A protein surface that mixes charged and nonpolar groups poses a double problem: a binder must cover the greasy patches without depriving nearby polar groups of water or hydrogen-bonding partners. The target here, a mycothiol-dependent maleylpyruvate isomerase metal-binding domain-containing protein from Ornatilinea apprima, presented such a surface to an 84-residue minibinder. All structures and binding effects were computed, and none was measured in an experiment.

The target sequence, possibly one domain of the protein, was: MLERLREFAARATQADLCQPMPAGWTVSAVLAHLAFWDTRASTLMRQWQAEGITPSPIDVDVINEVTRPLCLAIEPRAALELMLRCAAEVDALIEASDPAFLRQMETDGQTVHLNRGQHRRTHLTEIYQALGWAPDAQQE

The starting binder was: GEITEKEAKKKIKDLKKELKEFKKENDDEDDFIIFAVIKAYNVMVALEKLKKDPKLQKKYKKKLKAVYKKYVSNYDSDSYSPLN

Backbone model:
């Protein structure tokens, strides 16, 4: 949910954004990773609205490994702002989309591009663990 | 501290047991996903202490990913957690 992302953004310091995470990630790199997948979702949806839904198979693990150094290269505050902007954009696109188009995405097995909230919740949970924040702290 | 291969095996086994028991006692999918993410994250942190053997770390990180994949409901998506 966008509100939880905004709450994180209001709380996080520069030091928090620079904190290491497993597998060579940092907090800010994970924020850029959220932006990447939100952007892929919005890009596919715009293309599909114009041209019809077609399969776009990928190797997610390879893509995440390839994008890790790119995500790490983004300045931490810029990654945070990018994540917020991309999340707002994909959420607005989904909200503005024709219900018939959204149903066609579900019929064609493309619901992952609609379920942005679960992806955000998963990574915020990991980020909270990395920062030592209580799982409920996002409500405060 | 470093951990041994035996300890890494135990952490994976214990994770499987904890996830199975939590899921059996709790039917809230969101609570289970949060629990699973926290537990898998903590195991990943521990596996980075595995005697600095890249081959052995890769082996057990793959096993951790398989456990996570089995229990996290969004795993079949095009988007994936950076726990690799």
């Amino acid at each position: 949910m966008l509100e939880r992302l905004r709450e994180f953004a209001a709380r996080a310091t520069q030091a928090d954004l620079c904190q290491p995470m497993p597998a060579g990630w940092t907090v800010s790199a994970v924020l850029a990773h959220l932006a990447f997948w939100d952007t892929r979702a919005s890009t596919l949806m715009r293309q599909w609205q114009a041209e019809g839904i077609t399969p776009s198979p990928i190797d997610v693990d390879v893509i995440n490994e390839v994008t890790r150094p790119l995500c790490l290269a983004i300045e931490p505050r810029a990654a945070l702002e990018l994540m917020l902007r991309c999340a707002a954009e994909v959420d607005a696109l989904i909200e503005a989309s024709d219900p018939a188009f959204l149903r066609q995405m579900e019929t064609d097995g493309q619901t992952v591009h609609l379920n942005r909230g679960q992806h955000r919740r998963t990574h915020l949970t990991e980020i909270y663990q990395a920062l030592g924040w209580a799982p409920d702290a996002q409500q405060e | 501290g470093e951990i041994t291969e035996k300890e890494a095996k135990k952490k994976i086994k214990d994770l499987k047991k904890e996830l199975k028991e939590f899921k059996k006692e709790n039917d809230d999918e969101d609570d289970f996903i949060i629990f699973a993410v926290i537990k898998a994250y903590n195991v990943m942190v521990a596996l980075e202490k595995l005697k600095k053997d890249p081959k052995l770390q890769k082996k057990y990180k793959k096993k951790l990913k398989a456990v996570y994949k089995k229990y996290v409901s969004n795993y079949d998506s095009d988007s994936y957690s950076p726990l690799n």

The binder's second helix laid V37, I38 and Y41 along a target helix bearing T125, E126 and Q129, while its Y41, M44 and E48 met target P22. Its C-terminal loop reached target H33, V112 and H119. Each candidate carried one or more substitutions in the binder and was compared with the working design, the best found up to that point.

The D30L variant was predicted to bind less tightly than the working design and was set aside. The aspartate, in the second helix, had formed a salt bridge with target R121. Leucine still rested against that arginine, but a hydrocarbon is probably a poor neighbor for its charge.

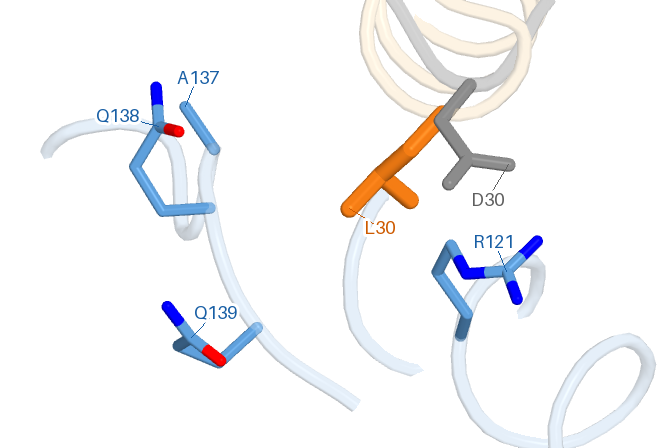
D30L is shown with target R121, A137, Q138 and Q139, with the old side chain gray, the new one orange and target residues blue. Each close-up shows one of several predicted models, with close polar atoms joined by dashes; only those that persist from model to model count as bonds in the text.

The computed verdict on I34S+S79R+Y80Q+S81T was essentially unchanged binding. In the binder's loop, R79 added contact with target Q118 and T81 hydrogen-bonded to target E126, but position 80 lost its backbone hydrogen bond to target H33. S34, like the isoleucine, only grazed the target. Gains and losses may have canceled, and the working design stayed.

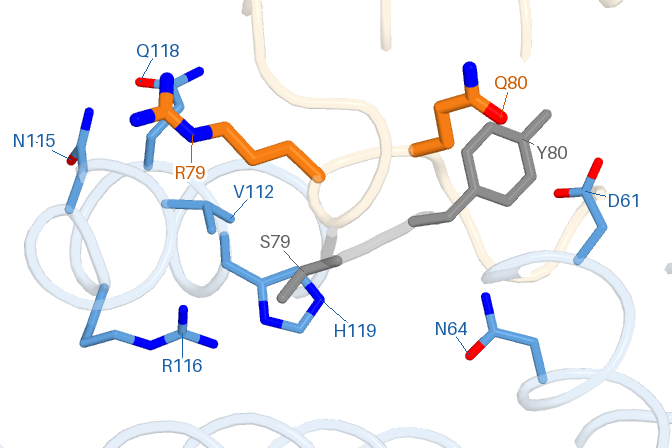
Y80Q and S79R are shown with target D61, N64, Q118 and H119.

With I34E+I38L+V45W+D78F, the association was expected to weaken. L38 kept the isoleucine's contacts, and W45 spread over target P20, M21 and P22. E34 made only glancing contact, while F78 lost the aspartate's contact with target V112. These changes did not single out a cause, and the set was discarded.

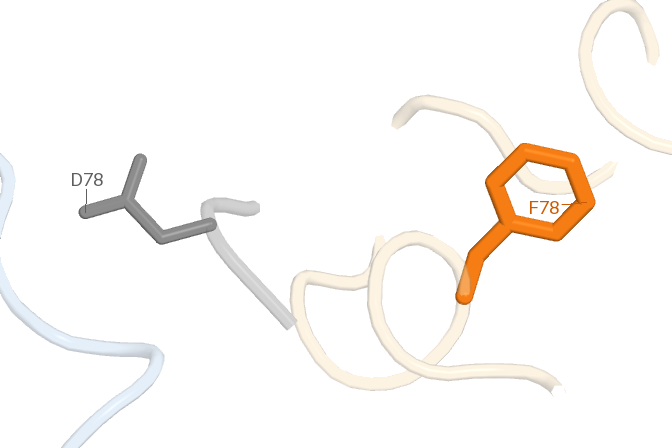
D78F is shown with the old binder laid onto the new pose and no target residue close enough to draw.

The D30S variant was predicted to bind about as tightly as the working design and was not adopted. Serine gave up the salt bridge to target R121 and merely brushed target E140. The bridge therefore seemed dispensable, and the earlier penalty more likely came from introducing leucine than from removing the charge.

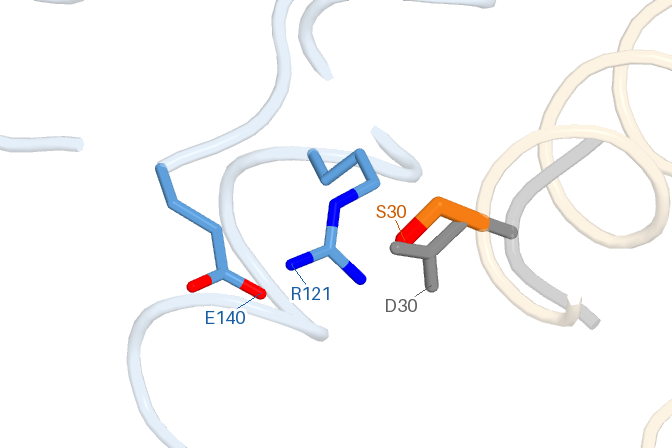
D30S is shown with target R121 and E140.

For D30I+I38V+Y41F+S79P, the computed verdict was greatly reduced binding. The candidate could not be placed reliably on the target and was dropped. It shortened binder I38, which had lain against target T125 and Q129, removed the hydroxyl of binder Y41 and constrained the loop with proline. Any of these, or the nonpolar residue at 30, could have contributed.

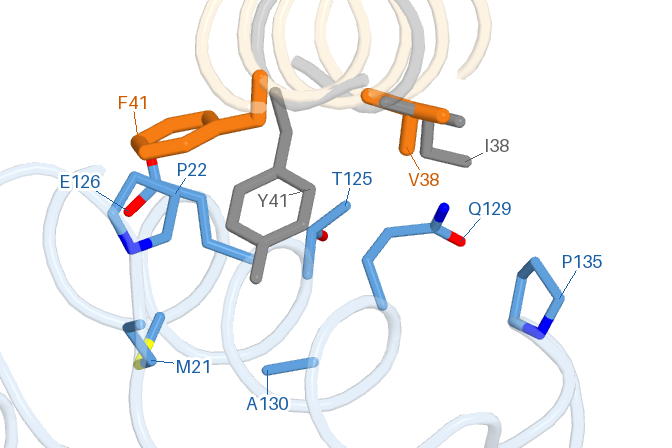
Y41F and I38V are shown on the earlier design's pose, with target P22, T125, E126 and Q129.

When V37L+Y41R+E48D+Y80D was applied, predicted binding weakened sharply, and this set too was dropped. No dependable pose emerged. A flexible cation had replaced the ring spanning target P22 and E126, and the shorter acid at 48 might not have reached the backbone of target A23, but individual effects could not be separated.

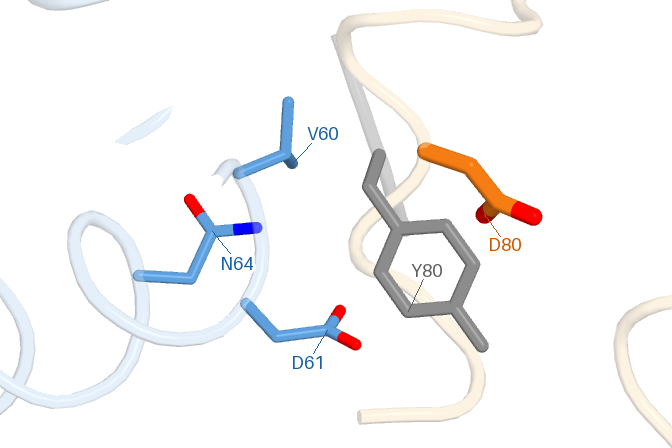
Y80D is shown with target V60, D61 and N64.

The D78L variant bound about as tightly as the working design in the calculations. The loop aspartate had touched target V112, whereas leucine found no lasting partner. That contact apparently mattered little, and D78 was retained.

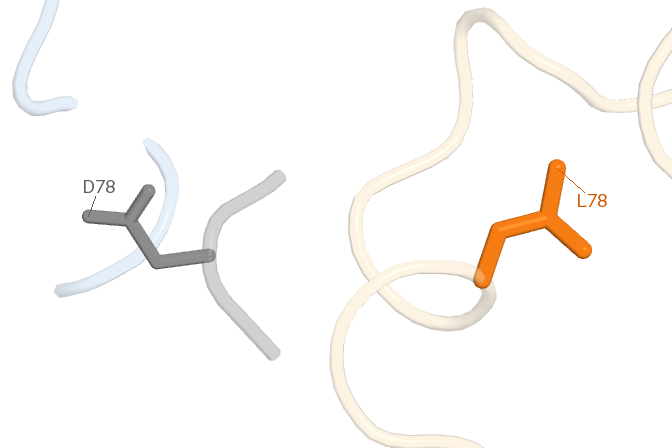
D78L is shown with the old binder laid onto the new pose and no target residue within drawing range.

The predicted verdict on E48Y was reduced binding. Tyrosine lay against target P22 and A23 but lacked the glutamate's hydrogen bond to the A23 backbone. The backbone bond from binder Y80 to target H33 also disappeared. Nonpolar contact seemed an inadequate exchange for these bonds, so E48 stayed.

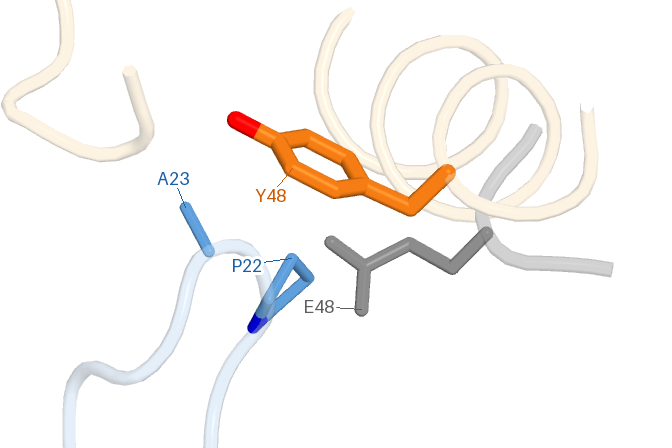
E48Y is shown with target P22 and A23.

With I34E alone, the association was expected to strengthen, and this candidate became the working design. The isoleucine, in the second helix, had scarcely reached target R121 and T125. Glutamate settled against target Q138, suggesting that a long polar side chain suited this edge of the site. Its earlier appearance in a weaker combination showed how companions can mask a useful substitution.

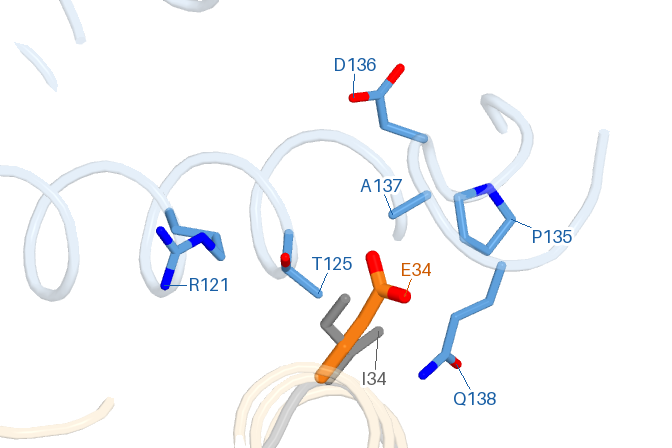
I34E is shown with target R121, T125, D136 and Q138.

The D31T+N42T+L83I+N84K variant was predicted to bind less tightly than the new working design and was set aside. T31 traded a backbone hydrogen bond with target Q138 for a bond to target Q139, I83 added contact with target E126, and binder E34 gained a bond to the backbone of target D136. K84 formed a salt bridge with target D61 in place of hydrogen bonds to target D61 and W25. T42 lost the asparagine's bond to target Q129. The losses may have outweighed the gains.

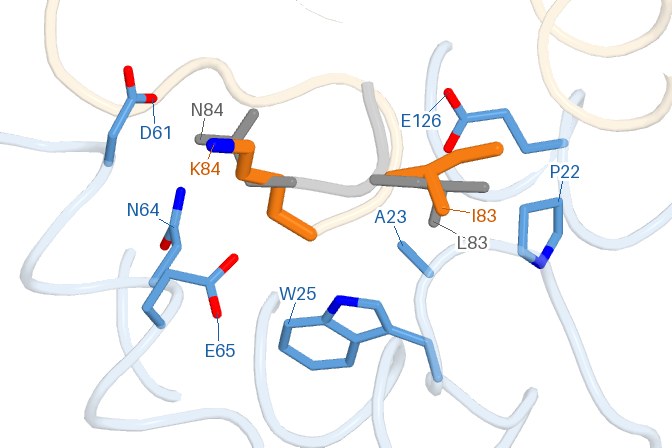
N84K and L83I are shown with target P22, W25, D61, N64 and E126.

The computed verdict on E34S+Y41H+Y75S+S77N was a large loss of binding, so it was not kept. Its position on the target was uncertain. Binder Y75, in the third helix, had hydrogen-bonded to target T122 and the backbone of target Q118. Shrinking it along with Y41 and E34 plausibly removed several supports at once.

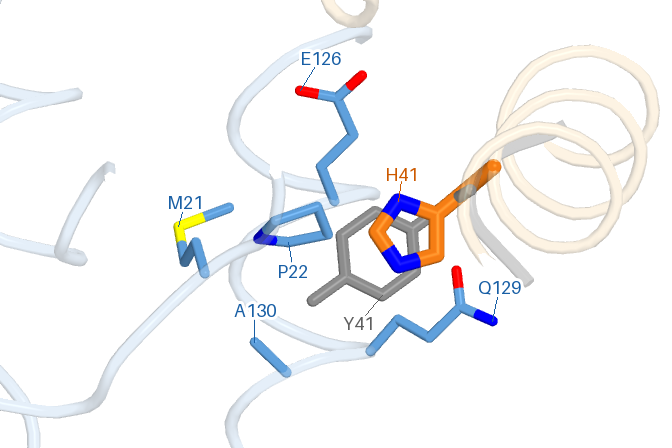
Y41H is shown with target M21, P22, E126, Q129 and A130.

When M44L was applied, predicted binding persisted almost unchanged. Both side chains rested on target P22, whose nonpolar ring apparently accepted either a linear or a branched partner. Methionine remained in the working design.

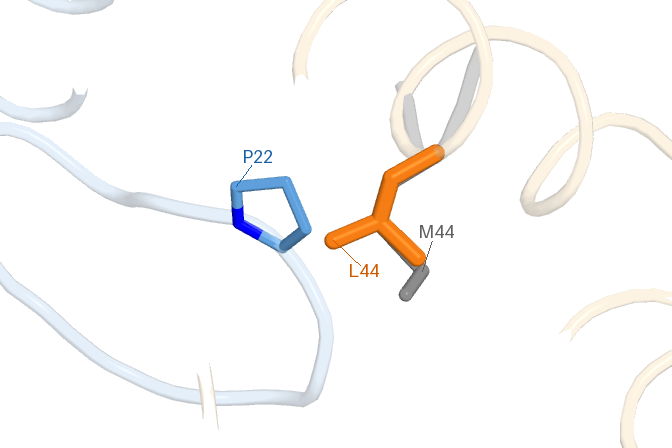
M44L is shown with target P22.

The E34M+V45H+Y68K+D76E variant was predicted to bind far less tightly and was discarded. K68 gained a salt bridge with target E126, and E76 a hydrogen bond to target T122. However, M34 lost the contact with target Q138, and H45 no longer touched target P22. New polar interactions did not ensure a better interface, though the contacts did not explain the size of the decline.

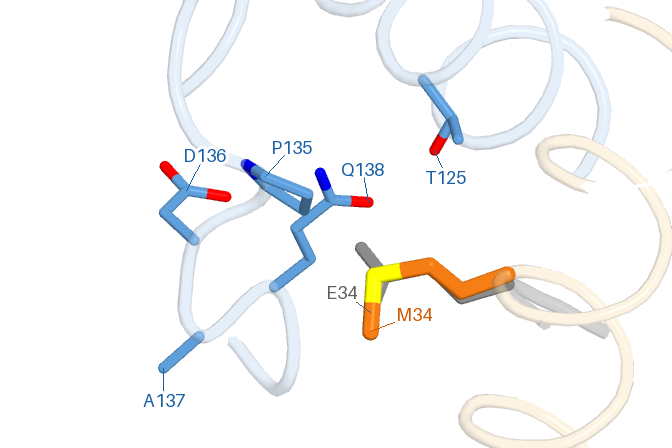
E34M is shown with target T125, P135, D136 and Q138.

For K24E+Y68R+P82L+L83F, the computed verdict was improved binding, and all four substitutions entered the working design. In the loop, proline 82 had only skimmed target E126. Leucine nestled among target W25, V30, H33, N64 and H123, and its backbone hydrogen-bonded to W25. F83 extended the old leucine's contact with target P22 to M21, W25 and E126, while binder Y41 also reached target M21.

In the third helix, R68 replaced a marginal tyrosine contact with a salt bridge to target E126. Position 24, in the first helix, had no lasting target contact before or after. Fuller nonpolar burial beside a charge pair was a plausible explanation, but no single substitution could be credited.

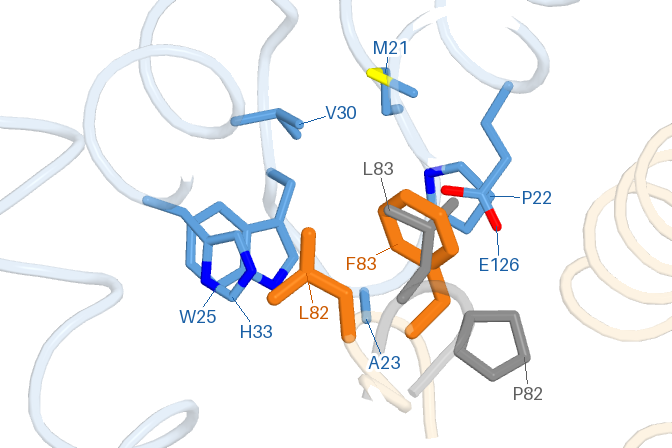
P82L and L83F are shown with the old binder laid onto the new pose, near target M21, P22, W25, V30, H33 and E126.

With E34V, the association was expected to weaken, and glutamate was retained. In this working design, binder E34 hydrogen-bonded to the backbone of target D136, despite the nearby like charge. Valine could not form that side-chain bond and only grazed the area, consistent with the earlier preference for glutamate over isoleucine.

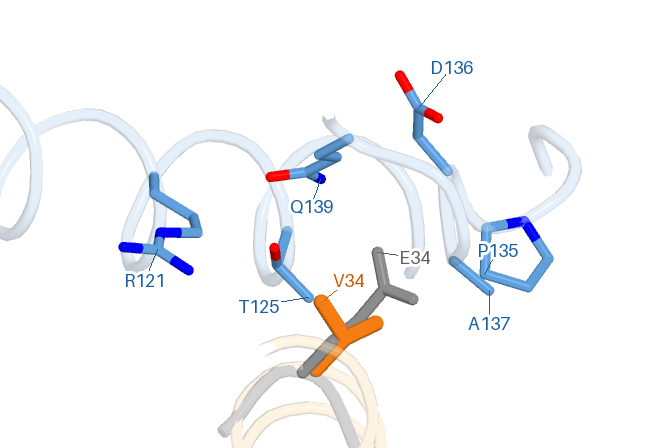
E34V is shown with target T125, P135, D136 and A137.

The V37F+Y41L+V45W+Y80Q variant was predicted to bind far less tightly and was dropped. It yielded no trustworthy pose. Phenylalanine may have crowded the space that binder V37 occupied against target T122, T125 and E126, while leucine offered less reach than Y41. Neither explanation was tested separately.

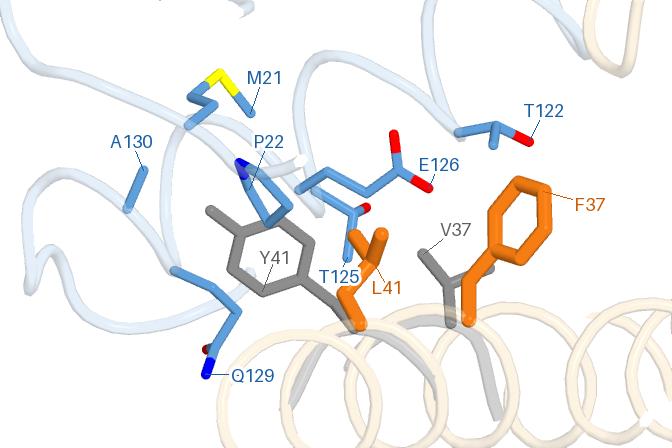
Y41L and V37F are shown on the earlier design's pose, with target M21, P22, T122, T125 and E126.

The computed verdict on E34F+I38V+Y41Q+F83V was greatly reduced binding, and the working design stood. Again no reliable placement was found. The set removed the carboxylate at 34 and both aromatic rings that had met target M21 and P22, which probably left that patch poorly covered.

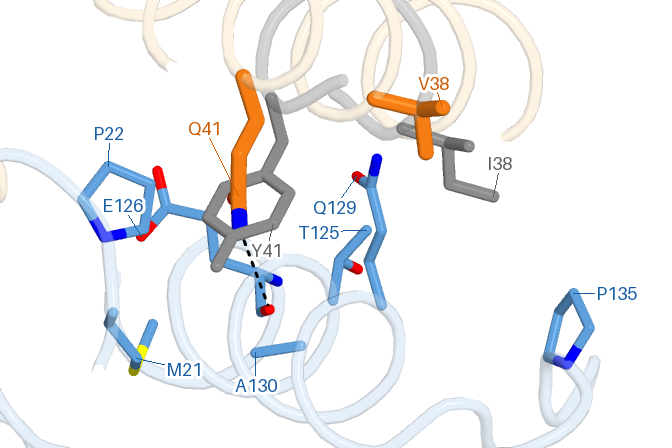
Y41Q and I38V are shown with target M21, P22, T125, E126 and Q129.

When V37I was applied, predicted binding held about steady. Isoleucine touched target T122, T125 and E126 just as valine had. The extra carbon appeared to be tolerated without benefit, so valine stayed.

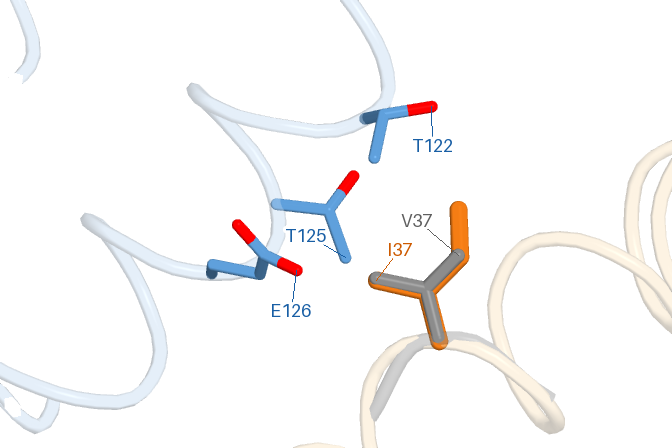
V37I is shown with target T122, T125 and E126.

The R68F variant was predicted to bind less tightly and was set aside. Phenylalanine lost the salt bridge to target E126 and found no steady contact. Binder L82 and N84 gained contacts with target E126 and D61, respectively, but L82 lost its bond to target W25 and its contacts with target H33 and N64. Arginine thus seemed both to pair with the acid and to help position the loop.

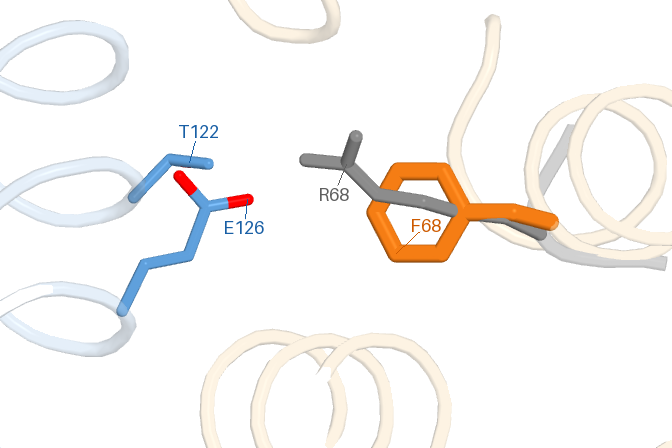
R68F is shown with target T122 and E126.

The best design overall carried K24E+I34E+Y68R+P82L+L83F. It was predicted to bind far better than the starting binder, with a confidently modelled interface.

Its sequence was: GEITEKEAKKKIKDLKKELKEFKEENDDEDDFIEFAVIKAYNVMVALEKLKKDPKLQKKYKKKLKAVRKKYVSNYDSDSYSLFN

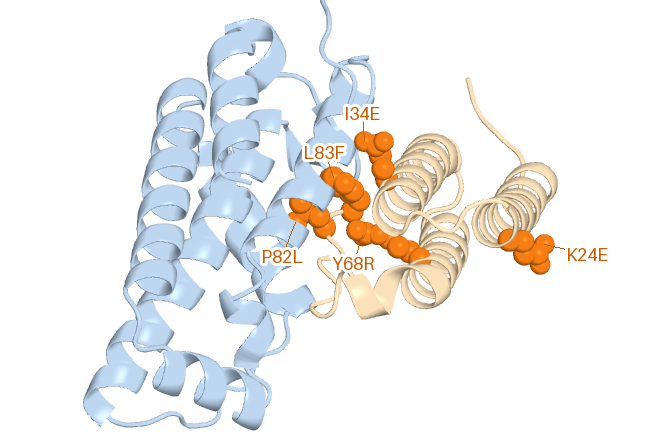
The whole final complex is shown with the target pale blue, the binder pale orange and side chains that differ from the start as orange spheres.

The predictions favored a binder with a nonpolar center and well-placed polar partners. Its second helix presented valine or isoleucine at 37, isoleucine at 38, tyrosine at 41 and methionine or leucine at 44 to the surface running from target P22 to T125 and Q129. Every candidate that replaced Y41 fared far worse, although each carried other substitutions too. In the binder's loop, leucine at 82 and phenylalanine at 83 covered the region around target W25, with their benefit seen only as part of a group.

Among the binder's polar positions, single substitutions supported glutamate at 34 and 48, near the backbones of target D136 and A23, and arginine at 68, opposite target E126. The best design also kept binder N42 bonded to target Q129 and binder K65 paired with target D61. The predictions argued against branched hydrocarbons at 34, aromatic rings at 48 or 68, and leucine at 30, where a small polar residue sufficed.